# An antibody Fv against an archaeal ArsR family regulator

How does an antibody hold a surface where short helices and loops mix acidic, basic and nonpolar side chains? It has to cover the greasy patches while finding partners for the charges and backbone groups that it hides from water. The target here is an ArsR family transcriptional regulator from Archaea, possibly a single domain of it.

Target sequence: MESHEDIHVQITELKKDIEEIKRHVVTDVHQVQHIPAQPTSFDIGTCADLFKALANEERLKLLVVLESDDLYFSQLVEATTLDHSPLRFHLTVLRDVGLISQERFRGKYGITDLGKRALEMASYFYNVMYPEKE

Starting Fv: VH: EVQLVESGGGLVQPDGSLRLSCAVSGYKSGGLILINWIRQTPGKGLEWVASVFTGIAENYNPSVKGRITISRDGSKNTFYLQMNSLRAEDTAVYYCAKSSVIDDLPAPDVWGQGTLVTVSS VL: DIQLTQSPSSLSASVGDRVTITCRASKSVNDGYDDLLNWYQQKPGRAPKLLIYAASSLHSGVPSRFSGSGSGTDFTLTISSLQPEDFATYYCQQSYRRPYTFGQGTKVEIK

Folding the sequences together gives this model.
Amino acid sequence: MESHEDIHVQITELKKDIEEIKRHVVTDVHQVQHIPAQPTSFDIGTCADLFKALANEERLKLLVVLESDDLYFSQLVEATTLDHSPLRFHLTVLRDVGLISQERFRGKYGITDLGKRALEMASYFYNVMYPEKE
Amino acid sequence: EVQLVESGGGLVQPDGSLRLSCAVSGYKSGGLILINWIRQTPGKGLEWVASVFTGIAENYNPSVKGRITISRDGSKNTFYLQMNSLRAEDTAVYYCAKSSVIDDLPAPDVWGQGTLVTVSS
Amino acid sequence: DIQLTQSPSSLSASVGDRVTITCRASKSVNDGYDDLLNWYQQKPGRAPKLLIYAASSLHSGVPSRFSGSGSGTDFTLTISSLQPEDFATYYCQQSYRRPYTFGQGTKVEIK
Repeated sequence: MESHEDIHVQITELKKDIEEIKRHVVTDVHQVQHIPAQPTSFDIGTCADLFKALANEERLKLLVVLESDDLYFSQLVEATTLDHSPLRFHLTVLRDVGLISQERFRGKYGITDLGKRALEMASYFYNVMYPEKE
Repeated sequence: EVQLVESGGGLVQPDGSLRLSCAVSGYKSGGLILINWIRQTPGKGLEWVASVFTGIAENYNPSVKGRITISRDGSKNTFYLQMNSLRAEDTAVYYCAKSSVIDDLPAPDVWGQGTLVTVSS
Repeated sequence: DIQLTQSPSSLSASVGDRVTITCRASKSVNDGYDDLLNWYQQKPGRAPKLLIYAASSLHSGVPSRFSGSGSGTDFTLTISSLQPEDFATYYCQQSYRRPYTFGQGTKVEIK
């Protein structure tokens, strides 16, 4: 068995390694990727609002279109099969949860950083639930 | 100052095909552009036929669905209107027109001079 | 489809006259913010030229004697003092719902 001093040295080295990992917060080690999410570790209400906004085929299509280009409302009418009233409704839903923004009154719509992450999450979720067949 | 020039009109027989061209000049590179095809006949007046929003979407009047398609020459700012199974009621002057994309103006504001398509028996 | 009906079909007027042309839509063309109705002028052998967009907004380069008014389903184009170059056919057009549609036109002739 190793001496008490050897165990103490190992503990000290581990502490140093842990502090190094903390200093490099961008390290995507085990903690971010492999720690199971706890239901109470997030704002459940905000999360539910995000899922409600994403749970629509037309709104997902809008996020995809706006990921490529910032567009005026009239361009979004031409980019979709939606008429004006349904389109304004969907844009309002997406904007109210922060997935898109509009630069000013009558300005271009664009996807936000949150919207990009939400779209990436949706794609990841789909691929997990429907993995490629062999 | 965007300019549009249509070409490719002419005489065609019923059930024939014709491809119209819309050459766009004076357009700033890298841009999105909305091009409309609008036709005019003495009987029906002005009729919106189709539109293309470059790289994003195409929309068609139901009256021409399945017979007309829009395409683009990506290396040349040229837009095409492919017309198939032509009928007498397709006889018209065909315009291409650019819609403004500033401040939600959804109207064609720059037009070409038109090209005549005649479908004869 | 939204049908646009213009009145009158034709008119004759003298230089200096006030001219009004009406356009009635079969359904509202208001999207909650704007009335998506446009006005065009067309001279023989030429393409239409945009005059008014969004019911009342004057397009760039169009003389101020042209004005548009109305909302919902009823719209008016007014020429406050007719000039010789205003001899043309005028069309309304809606951009609210596909297929986009035009009125049948109003021909303005000089007496």

Every structure, and every gain, loss or tie described here, is estimated by computation rather than measured. Numbering runs sequentially along each chain. Binder residues carry the label VH or VL, and unlabelled residues belong to the target. Each mutant is built from and compared with the reference, the best design up to that point.

## CDR-H2 and the helix it faces

Problem: VH Phe53 lies against Leu71 and the helical residues Gln75, Glu78 and Ala79. What does VH F53T do?

Solution: The mutant ranks lower, and its complex cannot be modelled with confidence. Threonine is probably too short to cover the surface under the ring.

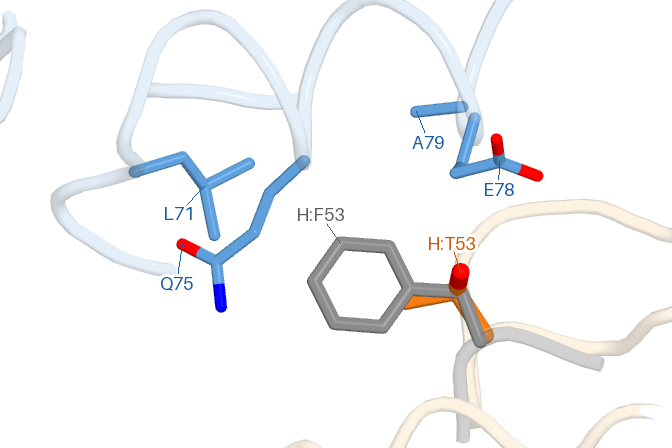
VH F53T beside Leu71, Gln75, Glu78 and Ala79, with the old side chain gray, the new one orange and target residues blue. The close-ups each come from a single predicted structure, whose polar contacts are dashed; the text follows the consensus of the predictions, so the two can differ.

Problem: VH F53Y adds a hydroxyl to the same ring. How does it fare?

Solution: This is a large predicted loss, again without a reliable pose. The site may lack room or a hydrogen-bond partner for the hydroxyl, so being aromatic is not enough.

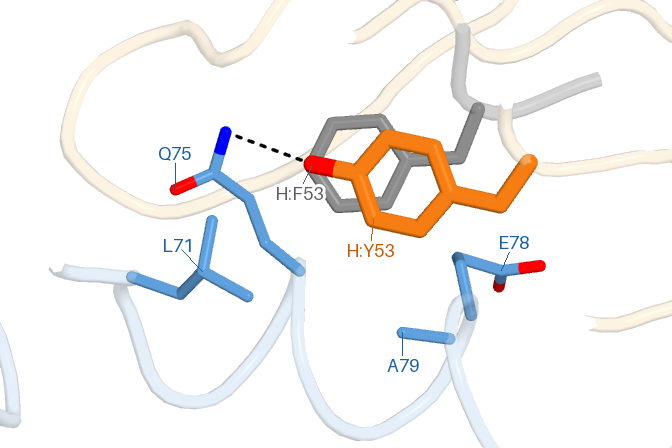
VH F53Y with Leu71, Gln75, Glu78 and Ala79.

## In and around CDR-H3

Problem: VH Val101 rests on Tyr72 and Gln75. What follows from VH V101A?

Solution: The ranking holds about level. Alanine only grazes Tyr72 and Ser74, which suggests that the valine's packing contributes little.

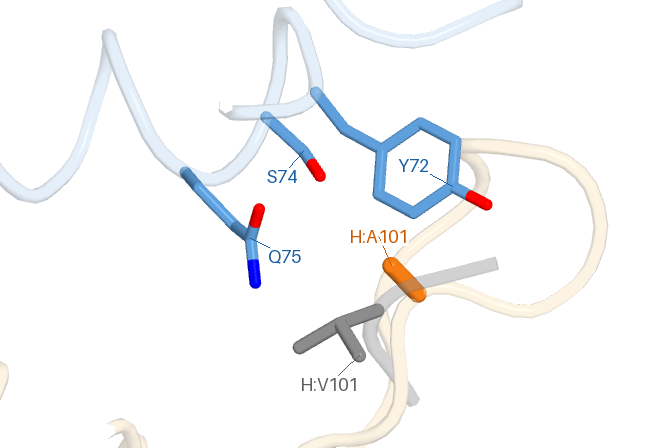
VH V101A with Tyr72, Ser74 and Gln75.

Problem: VH Ser51 in CDR-H2 just brushes Glu78, and VL Ser95 in CDR-L3 just brushes His84. What happens with VH S51E + VL S95K?

Solution: The pair ranks lower. VL Lys95 forms a salt bridge with Glu78 and VH Asp104 gains packing on Arg106, but VH Glu51 puts a negative charge close to Glu78. Repulsion may outweigh the new attraction, though the two substitutions cannot be judged separately.

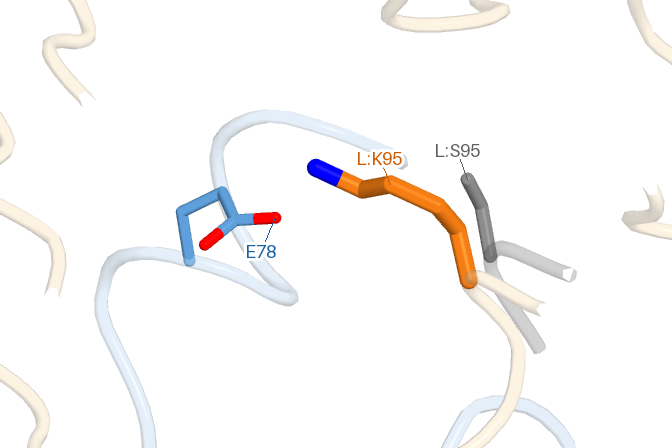
VL S95K with Glu78.

Problem: VH V101I enlarges the valine that touches Tyr72 and Gln75. What is the effect?

Solution: There is no appreciable change, and isoleucine meets the same residues. With alanine, valine and isoleucine all ranking alike, this position seems indifferent to modest changes in size.

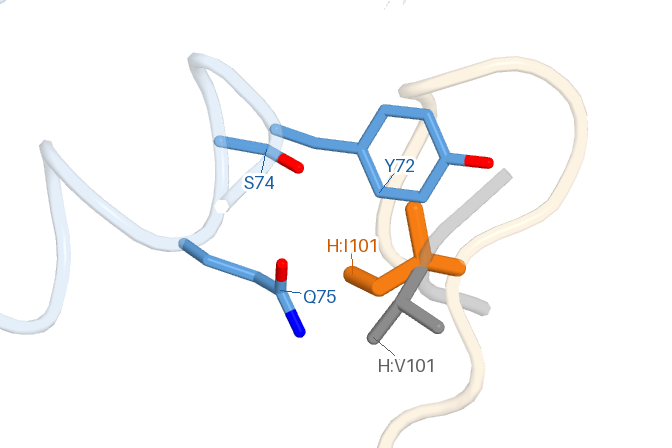
VH V101I with Tyr72, Ser74 and Gln75.

Problem: VH Ala107 in CDR-H3 makes no lasting contact with the target. How does VH A107L compare?

Solution: It ranks higher and becomes the reference. Leucine makes no lasting contact either. Elsewhere, VH Asn59 gains a hydrogen bond to the Thr80 backbone, while VH Phe53 leaves Leu71 and VH Asp104 loses its bond to the Ser74 backbone. These shifts do not clearly explain the gain; leucine may support the loop from within the antibody.

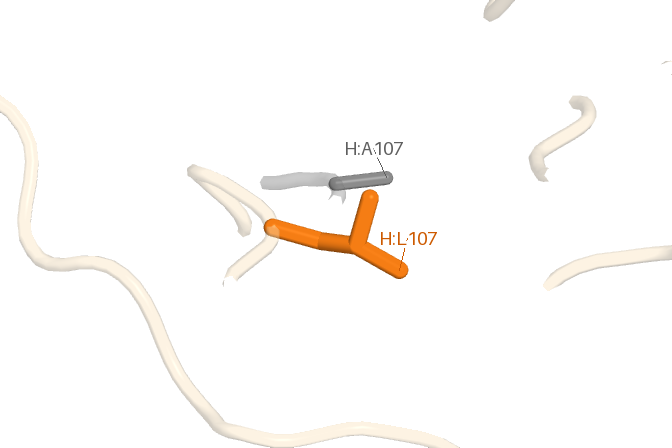
VH A107L, with no target residue near enough to draw.

## CDR-H1, CDR-H2 and the VL loops

Problem: VH Asn59 hydrogen-bonds to the backbone of Glu78 and Thr80, while VL Ser95 sits at the fringe of His84. What comes of VH N59Y + VL S95K?

Solution: The mutant ranks far lower, with no dependable model of the complex. Tyrosine probably cannot reproduce the compact amide's backbone bonds. However, VL S95K also appears in the earlier pair that ranks lower, so the lysine may share the blame.

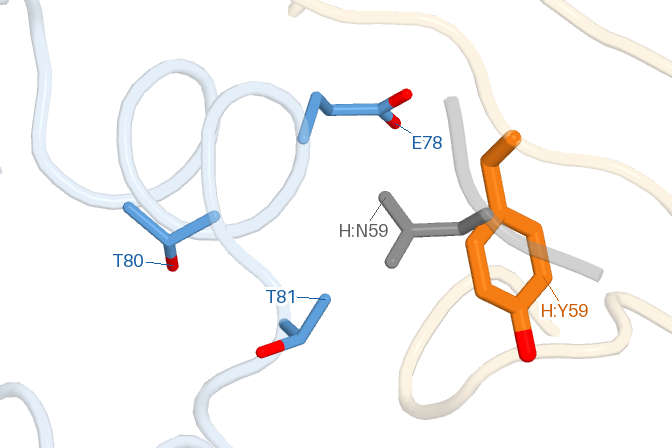
VH N59Y with Glu78, Thr80 and Thr81.

Problem: VH Gly31 in CDR-H1 has no persistent partner on the target. What does VH G31S bring?

Solution: The result is about a tie, and the reference stays. Serine finds no partner either. A salt bridge that VL Arg98 makes with Glu78 in the reference disappears, apparently at little cost.

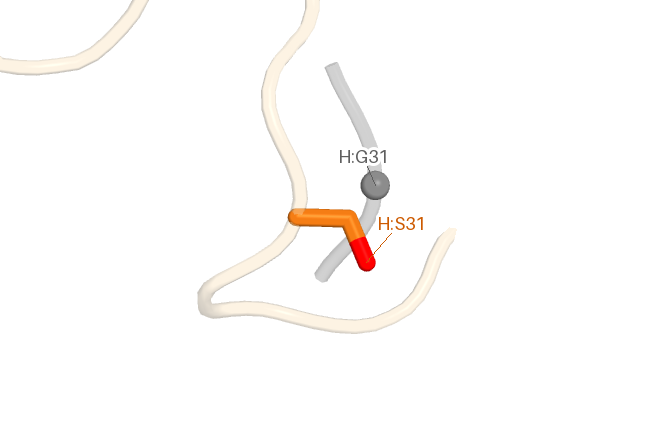
VH G31S, with no target residue within drawing range.

Problem: VH Phe53 now covers Gln75, Glu78 and Ala79. How does VH F53R rank?

Solution: It ranks far lower, and its placement on the target is uncertain. Although Glu78 offers an opposite charge nearby, a flexible, charged side chain is probably a poor replacement for a nonpolar ring against this helix.

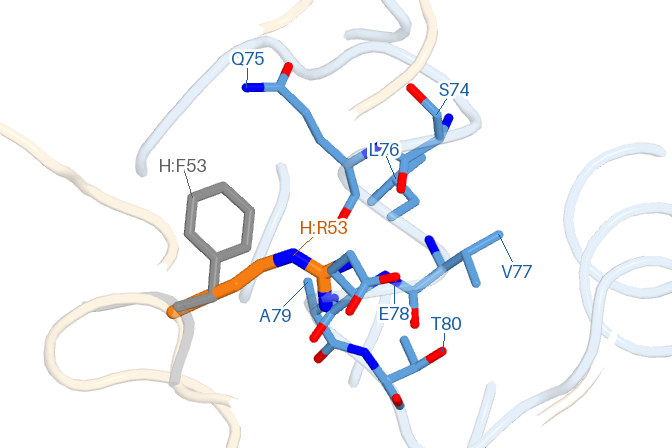
VH F53R, laid onto the reference's pose, with the target stretch from Ser74 to Thr80.

Problem: VL Arg98 in CDR-L3 hydrogen-bonds to the backbone of Val77, Thr80 and Leu82, pairs with Glu78 and lies against Thr81. What is the result of VL R98V?

Solution: The predicted loss is large, and no trustworthy pose emerges. Arginine's long side chain can donate hydrogen bonds to the carbonyls exposed where the helix turns into a loop. Valine has neither the reach nor the donors, which likely explains the drop.

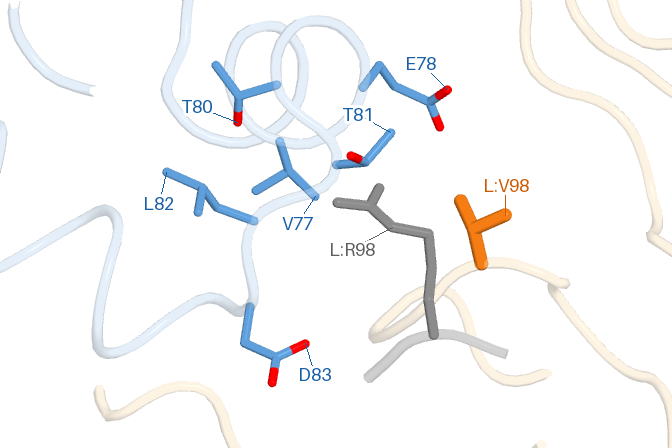
VL R98V with Val77, Glu78, Thr80, Thr81, Leu82 and Asp83.

Problem: VH Leu34 touches Glu78, and VL Arg97 lies against Asp83 in a salt bridge. Where does VH L34V + VL R97P land?

Solution: It ranks lower. VH Val34 still touches Glu78, but VL Pro97 hardly reaches Asp83. VL Tyr96 and the backbone of VL Arg98 pick up contacts with Asp83, while VL Tyr96 loses its backbone bond to His84 and VL Arg98 loses its links to Glu78 and Leu82. Proline may distort CDR-L3, although a cost from the valine cannot be excluded.

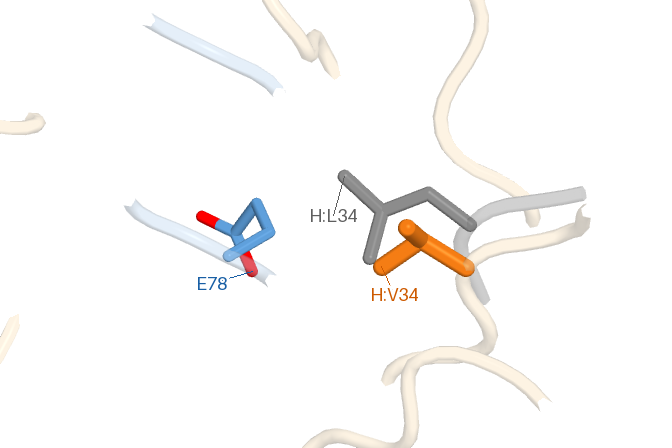
VH L34V with Glu78.

Problem: VH Phe53 sits on Gln75, Glu78 and Ala79, and VL Asp34 forms a salt bridge with Arg106. What about VH F53N + VL D34Y?

Solution: This mutant ranks far lower and cannot be placed confidently. It gives up both a nonpolar ring and a charge partner. The other substitutions at VH position 53 make asparagine a suspect, but the role of VL D34Y remains unknown.

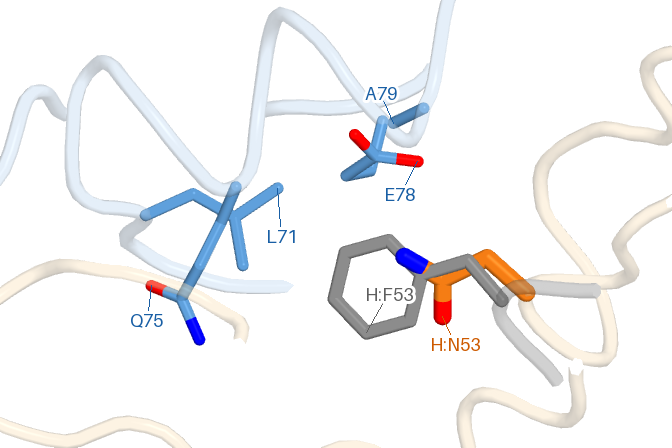
VH F53N with Leu71, Gln75, Glu78 and Ala79.

## Where VH and VL meet the target

Problem: VH Pro108 in CDR-H3 has no stable target contact, and VL Arg97 pairs with Asp83. What does VH P108I + VL R97K do?

Solution: It gives a predicted gain, and both substitutions enter the reference. VH Ile108 stays clear of the target, and VL Lys97 only skims Asp83. VH Phe53 regains Leu71, VH Asp104 trades a bond with Ser74 for packing and a hydrogen bond at Phe73, and VH Asn59 lets go of Thr80. The contacts offer no clear cause, and neither substitution can take the credit alone, but the salt bridge to Asp83 appears dispensable.

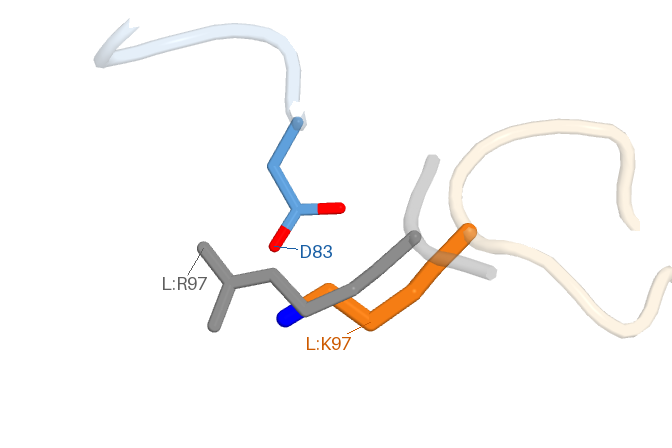
VL R97K with Asp83.

Problem: With VH Phe53 touching Leu71, Gln75, Glu78 and Ala79 again, how does VH F53P perform?

Solution: The ranking falls steeply, and the pose is unresolved. Proline is largely nonpolar, but it probably covers too little of the helix and may also bend the CDR-H2 backbone.

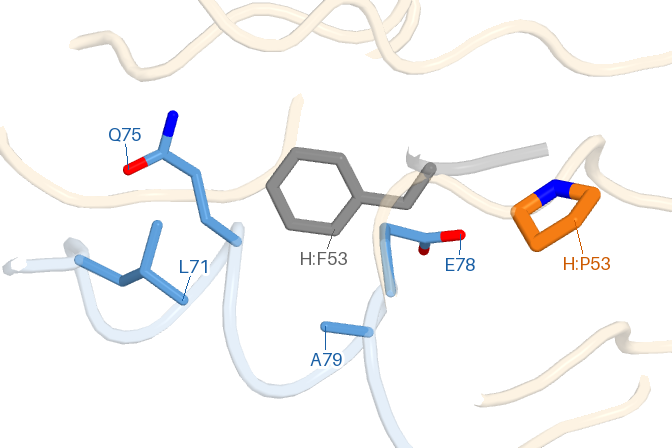
VH F53P with Leu71, Gln75, Glu78 and Ala79.

Problem: VH Pro106 in CDR-H3 leans on Ser74. What is the outcome of VH P106V?

Solution: The mutant ranks higher and takes over as the reference. Valine packs against Ser74, Gln75 and Glu78, and its backbone hydrogen-bonds to Ser74. VH Asp104 leaves Phe73, bonds to Ser74 again and forms a salt bridge with Arg106. VH Asn59 recovers Thr80, while VH Phe53 loses Leu71. The backbone NH that proline lacks, together with broader packing, plausibly accounts for the gain.

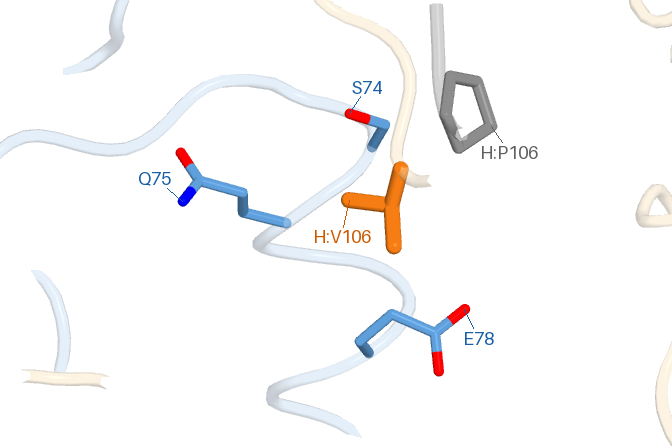
VH P106V with Ser74, Gln75 and Glu78.

Problem: VL Tyr100 in CDR-L3 lies against Glu78 and hydrogen-bonds to it. What changes with VL Y100L?

Solution: A predicted loss results. Leucine keeps no steady hold on the target. VL Leu36 gains packing on His84, but the links from VH Asn59 to Thr80, VL Asp31 to His84 and VL Arg98 to Glu78 vanish. Tyrosine's reach and hydroxyl probably help satisfy Glu78 and steady the neighboring contacts.

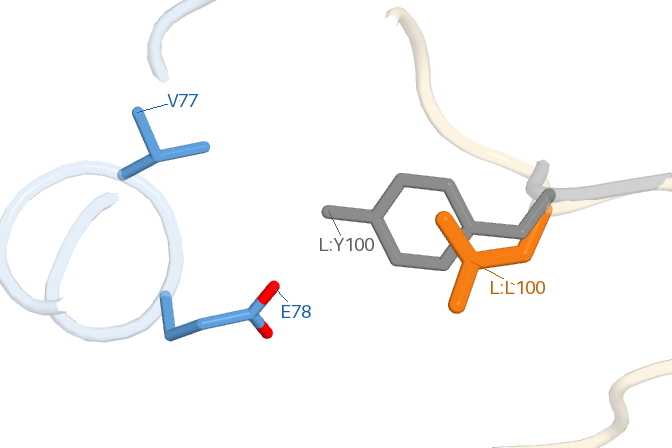
VL Y100L with Val77 and Glu78.

## What this target wants from a binder

The best design carries VH P106V + A107L + P108I and VL R97K. It ranks far higher than the starting Fv, and its interface is predicted with confidence.

Final Fv: VH: EVQLVESGGGLVQPDGSLRLSCAVSGYKSGGLILINWIRQTPGKGLEWVASVFTGIAENYNPSVKGRITISRDGSKNTFYLQMNSLRAEDTAVYYCAKSSVIDDLVLIDVWGQGTLVTVSS VL: DIQLTQSPSSLSASVGDRVTITCRASKSVNDGYDDLLNWYQQKPGRAPKLLIYAASSLHSGVPSRFSGSGSGTDFTLTISSLQPEDFATYYCQQSYKRPYTFGQGTKVEIK

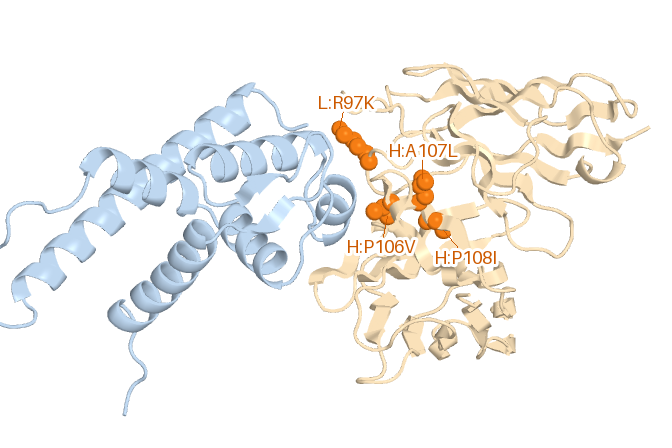
The whole final complex, with the target pale blue, the binder pale orange and side chains that differ from the start as orange spheres.

The predictions favor a binder centered on the helix from Ser74 to Ala79 and the loop that follows. They call for phenylalanine at VH 53 to cover the helix, arginine at VL 98 to bond to the target backbone, and tyrosine at VL 100 to meet Glu78. A small amide at VH 59 also looks useful, though the evidence comes only from a double mutant.

In CDR-H3, the predictions prefer valine to proline at VH 106 and leucine to alanine at VH 107, even though the latter position makes no steady target contact. Isoleucine at VH 108 and lysine at VL 97 are supported only as a pair. VH 101 tolerates alanine or isoleucine, and VH 31 tolerates serine. Around the rim, the model pairs VL Asp31 with Arg88, and both VL Asp34 and VH Asp104 with Arg106, though no mutant tests these charges in isolation.

The clearest things to avoid are replacing VH Phe53, even with tyrosine, and swapping VL Arg98 or VL Tyr100 for a shorter nonpolar residue. On the weaker evidence of paired substitutions, the predictions also discourage an acid beside Glu78, lysine at VL 95 and proline at VL 97.